Engineer: An exposed methionine sits amid the binding site on our target, an acyl carrier protein from Bacillales.

The target sequence is MHEKIRGFIERHLVTMDEEVELKDDDNIFLLGYVNSLFAMTLIQYLESEFQVVIETEDMEIENFNCVTNIVGLINRKIAV

The starting 70-residue minibinder is SMRMRKLIEEALEVVAEDLEKGKRGEATIDEIQKDMKLLFHVRKLYRAAGKGEEEKIEKALDEIEKVLNQ

Structure prediction before any mutation:
């Protein structure tokens, strides 16, 4: 799961620096790697890839700000 | 509806302005979170409108307006 999500984010980096190696705890919004348009692309990817529905209650930036937290969110949605 | 067009246009204008700030390195986390919520509710509005689900349409419009007034 981590590798799929990390790979998706790495393919959509806003930065011009292709030497970025994304760590699972890197805050992708604070580091400027992604923007709000990407967040919607990410949500659509997560819903399709993992067969989950992201809900209004899930729309907190802390749920999406790093690979570790995204995996945590998906695991919570699958366990329901 | 006139309300729907107004709220969508305002939401997209806010997001567009914030994206221009991001190009200059001026975007804040609070602005990014606000924009994420706006776009999420616009997507919900689009899906509800395509299905004619009026209660969901009105709920999505209310949420957009709420975020815009933050």
């Amino acid at each position: 799961m981590h590798e799929k999500i990390r790979g998706f984010i790495e393919r959509h980096l806003v930065t011009m620096d292709e030497e970025v190696e994304l760590k699972d705890d890197d805050n992708i919004f604070l580091l400027g790697y992604v923007n709000s348009l990407f967040a919607m692309t990410l949500i659509q990817y997560l819903e399709s890839e993992f067969q989950v529905v992201i809900e209004t209650e899930d729309m907190e930036i802390e749920n999406f700000n790093c690979v570790t937290n995204i995996v945590g969110l998906i695991n919570r949605k699958i366990a329901v | 509806s006139m309300r729907m067009r107004k709220l969508i246009e305002e939401a997209l204008e806010v997001v567009a302005e914030d994206l221009e700030k991001g190009k200059r390195g001026e975007a804040t986390i609070d602005e990014i979170q606000k924009d994420m919520k706006l776009l999420f509710h616009v997507r919900k509005l689009y899906r509800a409108a395509g299905k004619g689900e009026e209660e969901k349409i009105e709920k999505a419009l209310d949420e957009i307006e709420k975020v815009l007034n933050q």

Analyst: Every structure and outcome here is computed, with no measurements behind it. The binder's second helix makes most contacts, with Leu39, Phe40 and Arg43 surrounding target Met40.

Engineer: Do binder edits Val15 to Ala, Ile32 to Gly and Arg47 to Glu make it stickier?

Analyst: No, it is predicted to be far less sticky, with no reliable placement. Glycine removes the side chain touching target Phe29 and Ile61 and may loosen helix 2, though the other edits could contribute.

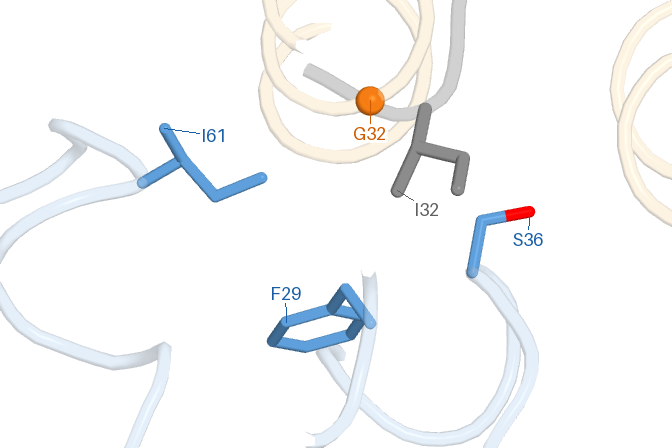
Ile32 to Gly near target Phe29, Ser36 and Ile61, with the old side chain gray, the new orange and target residues blue. These views use one predicted model apiece and draw its polar contacts as dashes; the text follows the consensus of the predictions, so the two can differ.

Engineer: Should Ile32 to Tyr with Phe40 to Tyr bind worse than the starting design?

Analyst: Yes, it is expected to bind worse. Tyr32 keeps target Phe29 but loses Ile61. Tyr40 gains hydrogen bonds to the target backbone, while binder Lys44 loses its bond to target Thr56.

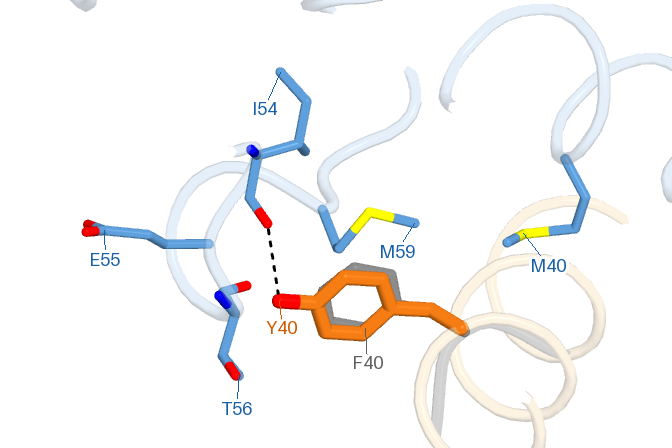
Phe40 to Tyr beside target Met40, Ile54 and Thr56.

Engineer: Where does Met36 to Ile stand?

Analyst: About level with the start in predicted binding. The shorter side chain keeps target Phe29, Ser36 and Ala39 but loses Met59, Ile61 and Phe64, suggesting methionine's reach is dispensable here. Met36 stays.

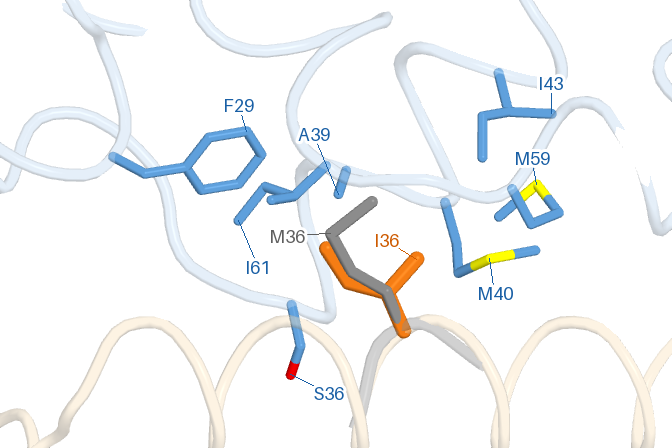
Met36 to Ile near target Phe29, Ser36 and Ala39.

Engineer: Do Phe40 to Met and Arg43 to His sacrifice binding strength?

Analyst: Yes, predicted strength falls sharply, and no convincing complex forms. The pair removes an aromatic ring from the target's Met40 and Met59 patch, plus the arginine paired with target Glu47. Either loss could matter.

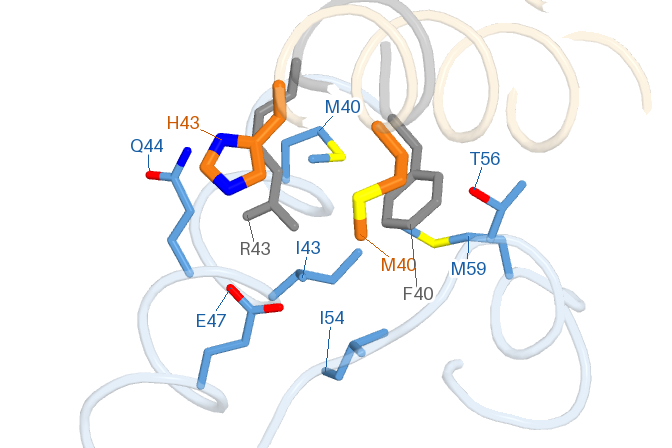
Phe40 to Met and Arg43 to His near target Met40, Glu47 and Met59.

Engineer: Is binding lost with His41 to Gln?

Analyst: No, predicted binding is gained. Histidine only grazes target Thr56, whereas glutamine hydrogen-bonds to it, perhaps because its flexible amide fits better. Binder Lys37 also gains contact with target Met59. This becomes the best design so far, the base for further edits.

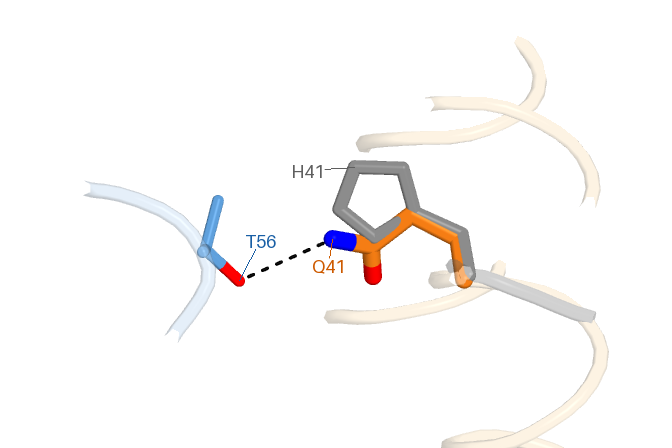
His41 to Gln beside target Thr56.

Engineer: Do Leu19 to Ile, Asp35 to Glu and Arg43 to Tyr make it stickier?

Analyst: No, far less sticky in the prediction. Glu35 bonds to target Ser36, but Tyr43 trades the salt bridge to target Glu47 for nonpolar contacts. The binder shifts, and its Ile29 and Ile32 leave target Ile61. No edit can be singled out.

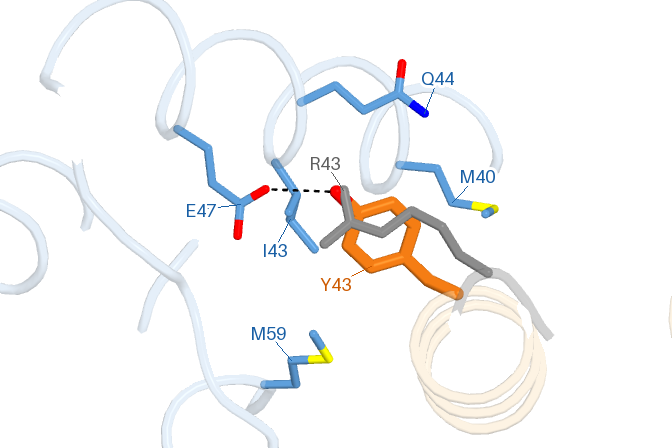
Arg43 to Tyr near target Met40, Ile43 and Glu47.

Engineer: Should Val15 to Leu, Leu19 to Phe and Arg43 to His bind worse than the best design so far?

Analyst: Yes, the prediction is far worse, without a dependable pose. Arg43's salt bridge is again removed, and the bulkier helix 1 residues might crowd target Asn35 and Ser36.

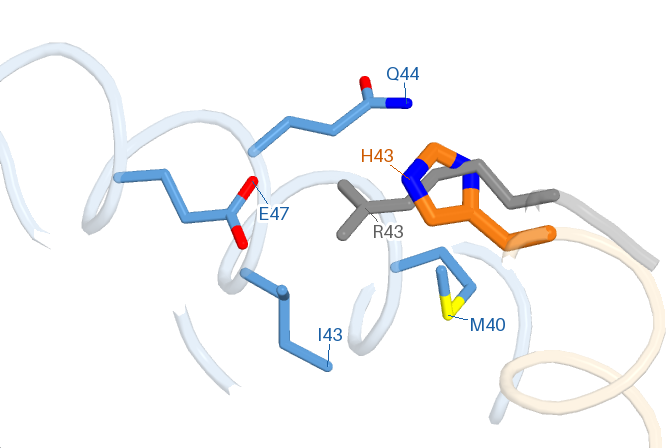
Arg43 to His near target Met40 and Glu47.

Engineer: Where does Gly22 to Gln stand?

Analyst: Behind the best design so far in predicted binding. Glycine has no lasting contact, while glutamine reaches from helix 1 to target Asn35 and hydrogen-bonds to Ser36. Binder Ile29 loses target Phe29, but the contacts don't clearly explain the decline.

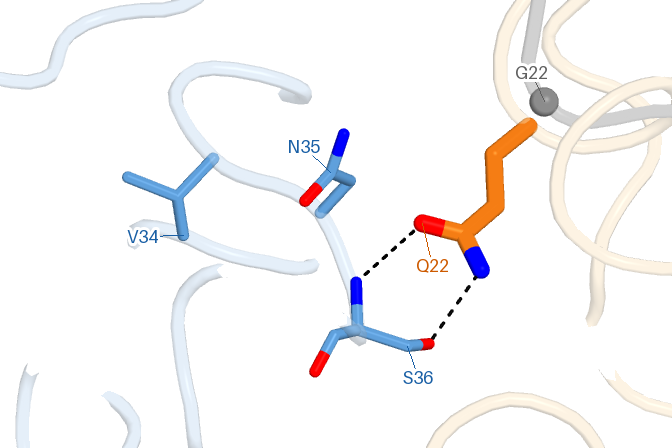
Gly22 to Gln beside target Val34, Asn35 and Ser36.

Engineer: Do Ile32 to Arg, Leu39 to His and Arg43 to Tyr sacrifice strength?

Analyst: Yes, a great deal of predicted strength, leaving the placement uncertain. Polar groups replace hydrophobic ones that face target Phe29 and Leu37, plausibly a poor match, and Arg43's charge disappears too.

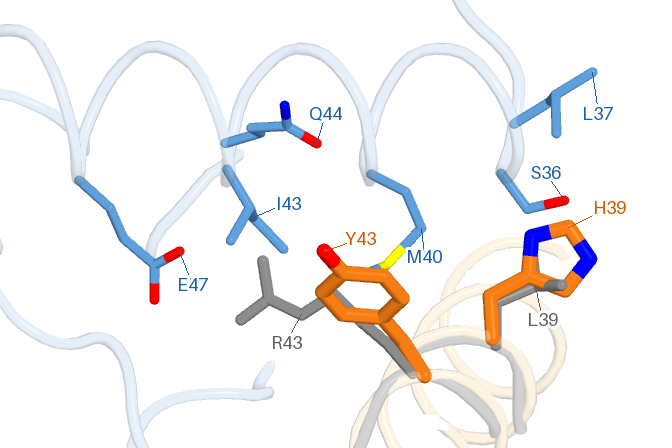
Arg43 to Tyr and Leu39 to His, laid onto the earlier pose, near target Leu37, Met40 and Glu47.

Engineer: Is binding lost with Gly22 to Gln, Ile29 to Glu and Lys44 to Glu?

Analyst: No, it is predicted to improve, and all three edits carry forward. Glu29 still touches target Leu30 and Ile61, and adds hydrogen bonds to Asn27 and Asn65, whose amides suit a carboxylate. Binder Gln22 and Asp35 bond to target Ser36, while position 44 releases target Thr56. Since Gln22 alone does worse, the gain seems to need one or both companions.

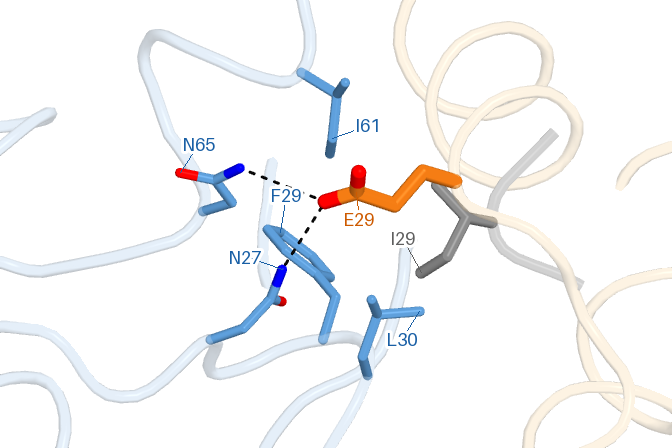
Ile29 to Glu near target Asn27, Leu30, Ile61 and Asn65.

Engineer: Do Asp18 to Asn and Tyr46 to Arg make it stickier?

Analyst: Yes, stickier as modelled, so both are kept. Neither position steadily touches the target before or after, so contacts don't explain it. The more positive charge might suit this acidic protein.

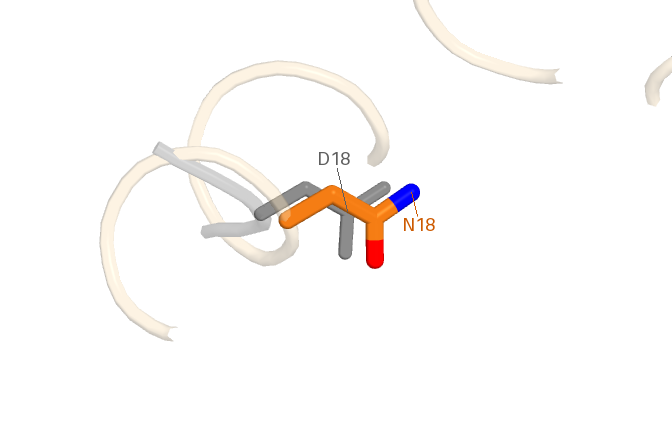
Asp18 to Asn, with no target residue close enough to draw.

Engineer: Should Glu29 to Trp with Leu39 to Tyr bind worse than that design?

Analyst: Yes, far worse by prediction. Trp29 gains target Phe29 but forfeits the asparagine bonds, and binder Gln33 loses its bond to target Ile61's backbone. Tyr39 retains leucine's partners and adds target Ser36. Extra packing apparently fails to compensate.

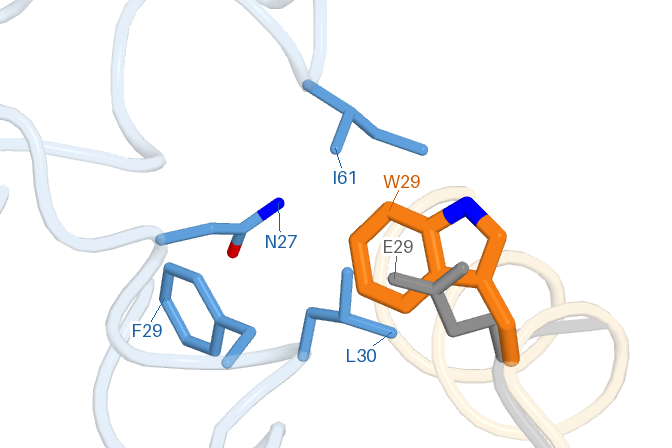
Glu29 to Trp, with the old binder laid onto the new pose, near target Asn27, Phe29 and Ile61.

Engineer: Where does Met36 to Ile with Arg43 to Met stand?

Analyst: Behind in computed binding. Ile36 exchanges target Phe64 for Phe29. Met43 still touches target Met40 but cannot form a salt bridge with Glu47. Ile36 alone is about neutral in the starting design, so the lost charge is the likelier cause.

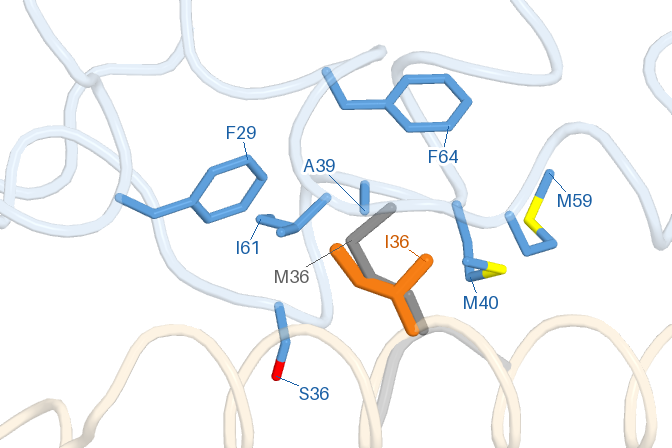
Met36 to Ile near target Phe29, Ala39 and Phe64.

Engineer: Do Gln33 to Asn and Phe40 to Gln sacrifice strength?

Analyst: Yes, the predicted loss is large. Asn33 still bonds to the target backbone, but Gln40 loses target Ile54, Glu55 and Thr56. A polar amide probably covers this patch less well than a flat, nonpolar ring.

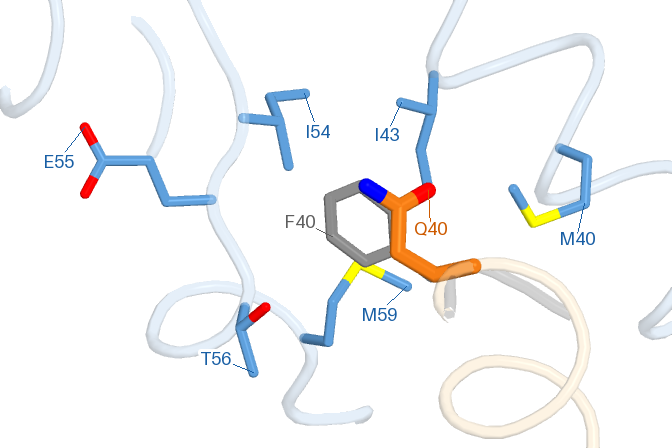
Phe40 to Gln near target Met40, Ile54, Thr56 and Met59.

Engineer: Is binding lost with Gln41 to Tyr?

Analyst: Yes, modelled binding declines. Tyrosine rests against target Thr56 without glutamine's hydrogen bond, and binder Glu63, in helix 3, loses that threonine. As with histidine, a ring seems less suitable here than an amide.

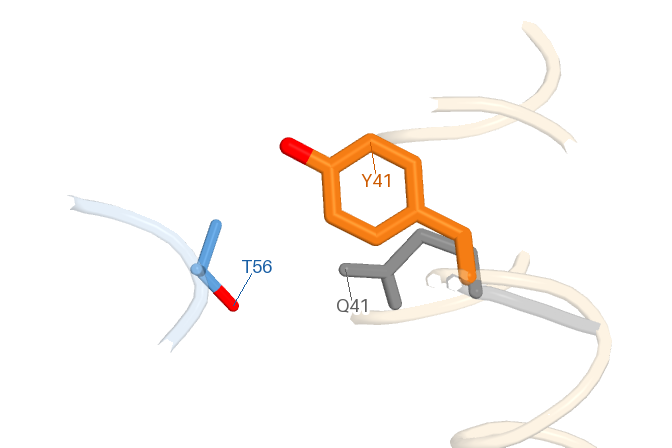
Gln41 to Tyr beside target Thr56.

Engineer: Do Glu29 to Ile and Glu44 to Lys make it stickier?

Analyst: No, it is expected to be less sticky. Lys44 regains its bond to target Thr56, but Ile29 gives up target Asn27 and Asn65. That suggests Glu29's bonds matter more, although neither edit is isolated.

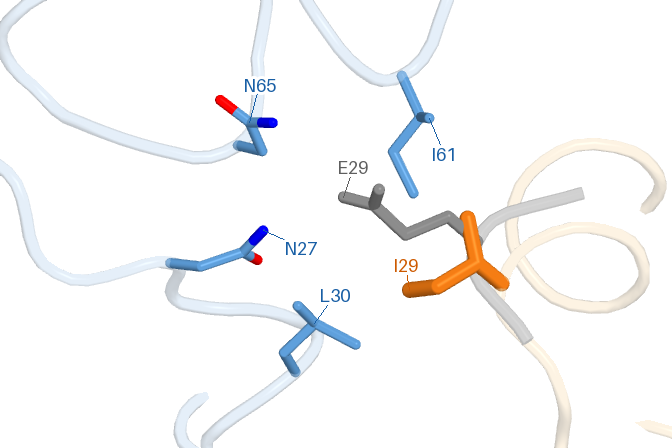
Glu29 to Ile near target Asn27, Leu30, Ile61 and Asn65.

Engineer: Should Leu19 to Ala, Lys37 to Arg and Glu63 to Lys bind worse than the best design so far?

Analyst: Yes, predicted binding is far worse. Ala19 no longer reaches target Asn35 and Leu37, and binder Lys63 only brushes target Thr56. Arg37 preserves the salt bridge to target Glu60, making the other edits likelier causes.

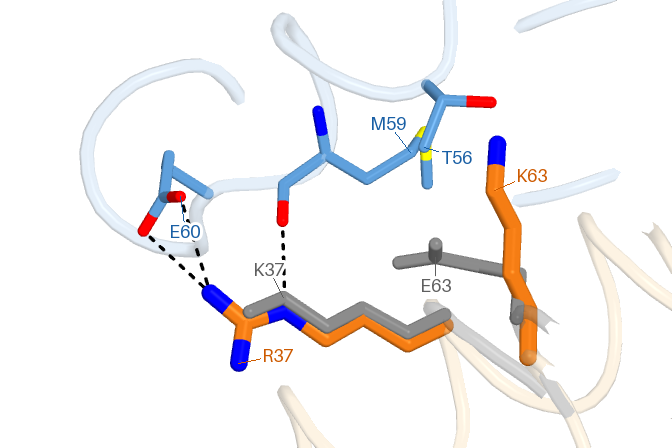
Lys37 to Arg and Glu63 to Lys near target Thr56, Met59 and Glu60.

Engineer: Where does Glu29 to Ile with Phe40 to Trp stand?

Analyst: Far behind in predicted binding. Ile29 again loses the asparagine bonds. Trp40 adds target Ile43 and a hydrogen bond to Thr56, but binder Gln41 loses its bond to that threonine and Glu63 its packing, perhaps through crowding.

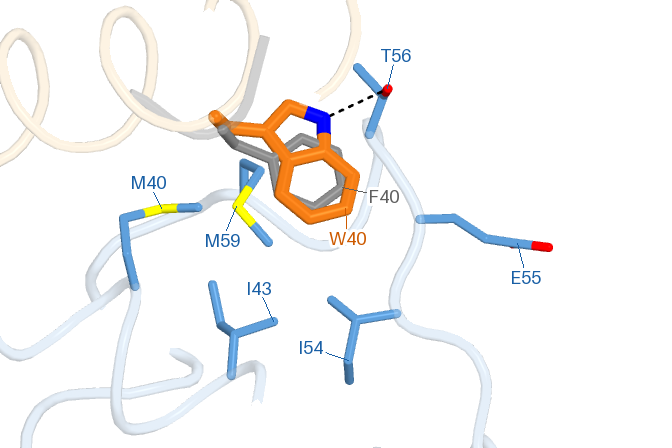
Phe40 to Trp near target Met40, Ile43 and Thr56.

Engineer: Which design is best overall?

Analyst: The one combining Asp18 to Asn, Gly22 to Gln, Ile29 to Glu, His41 to Gln, Lys44 to Glu and Tyr46 to Arg. It is predicted to bind far better than the start, with a confidently modelled interface.

Its sequence is SMRMRKLIEEALEVVAENLEKQKRGEATEDEIQKDMKLLFQVRELRRAAGKGEEEKIEKALDEIEKVLNQ

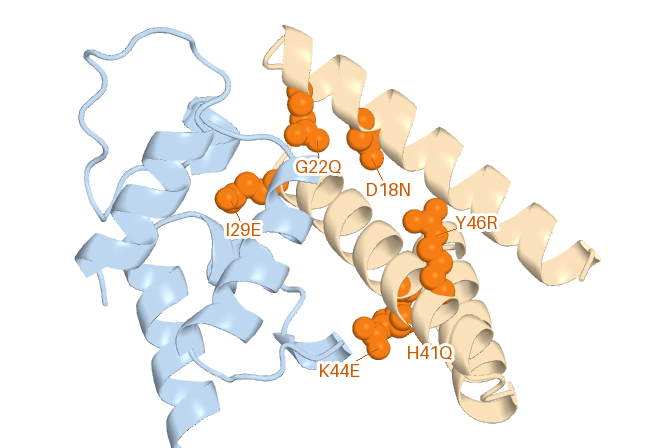
The final complex, with the target pale blue, the binder pale orange and changed side chains as orange spheres.

Engineer: What does this target want from a binder?

Analyst: The predictions favor a helix with a hydrophobic center and polar edges. Binder Ile32, Met36, Leu39 and Phe40 cover the target surface around Phe29, Ala39 and Met40, supported by binder Leu19 against target Leu37.

Around that center, they favor Glu29 for target Asn27 and Asn65, Gln41 for target Thr56, and Arg43 for target Glu47. Binder Gln33 bonds to the target backbone, Lys37 pairs with target Glu60, and binder Gln22 and Asp35 meet target Ser36.

They disfavor rings at binder position 41 and, judging from combined edits, replacing Leu19, Ile32, Leu39, Phe40 or Arg43. Avoid adding bulk at the cost of the surrounding hydrogen bonds and salt bridges.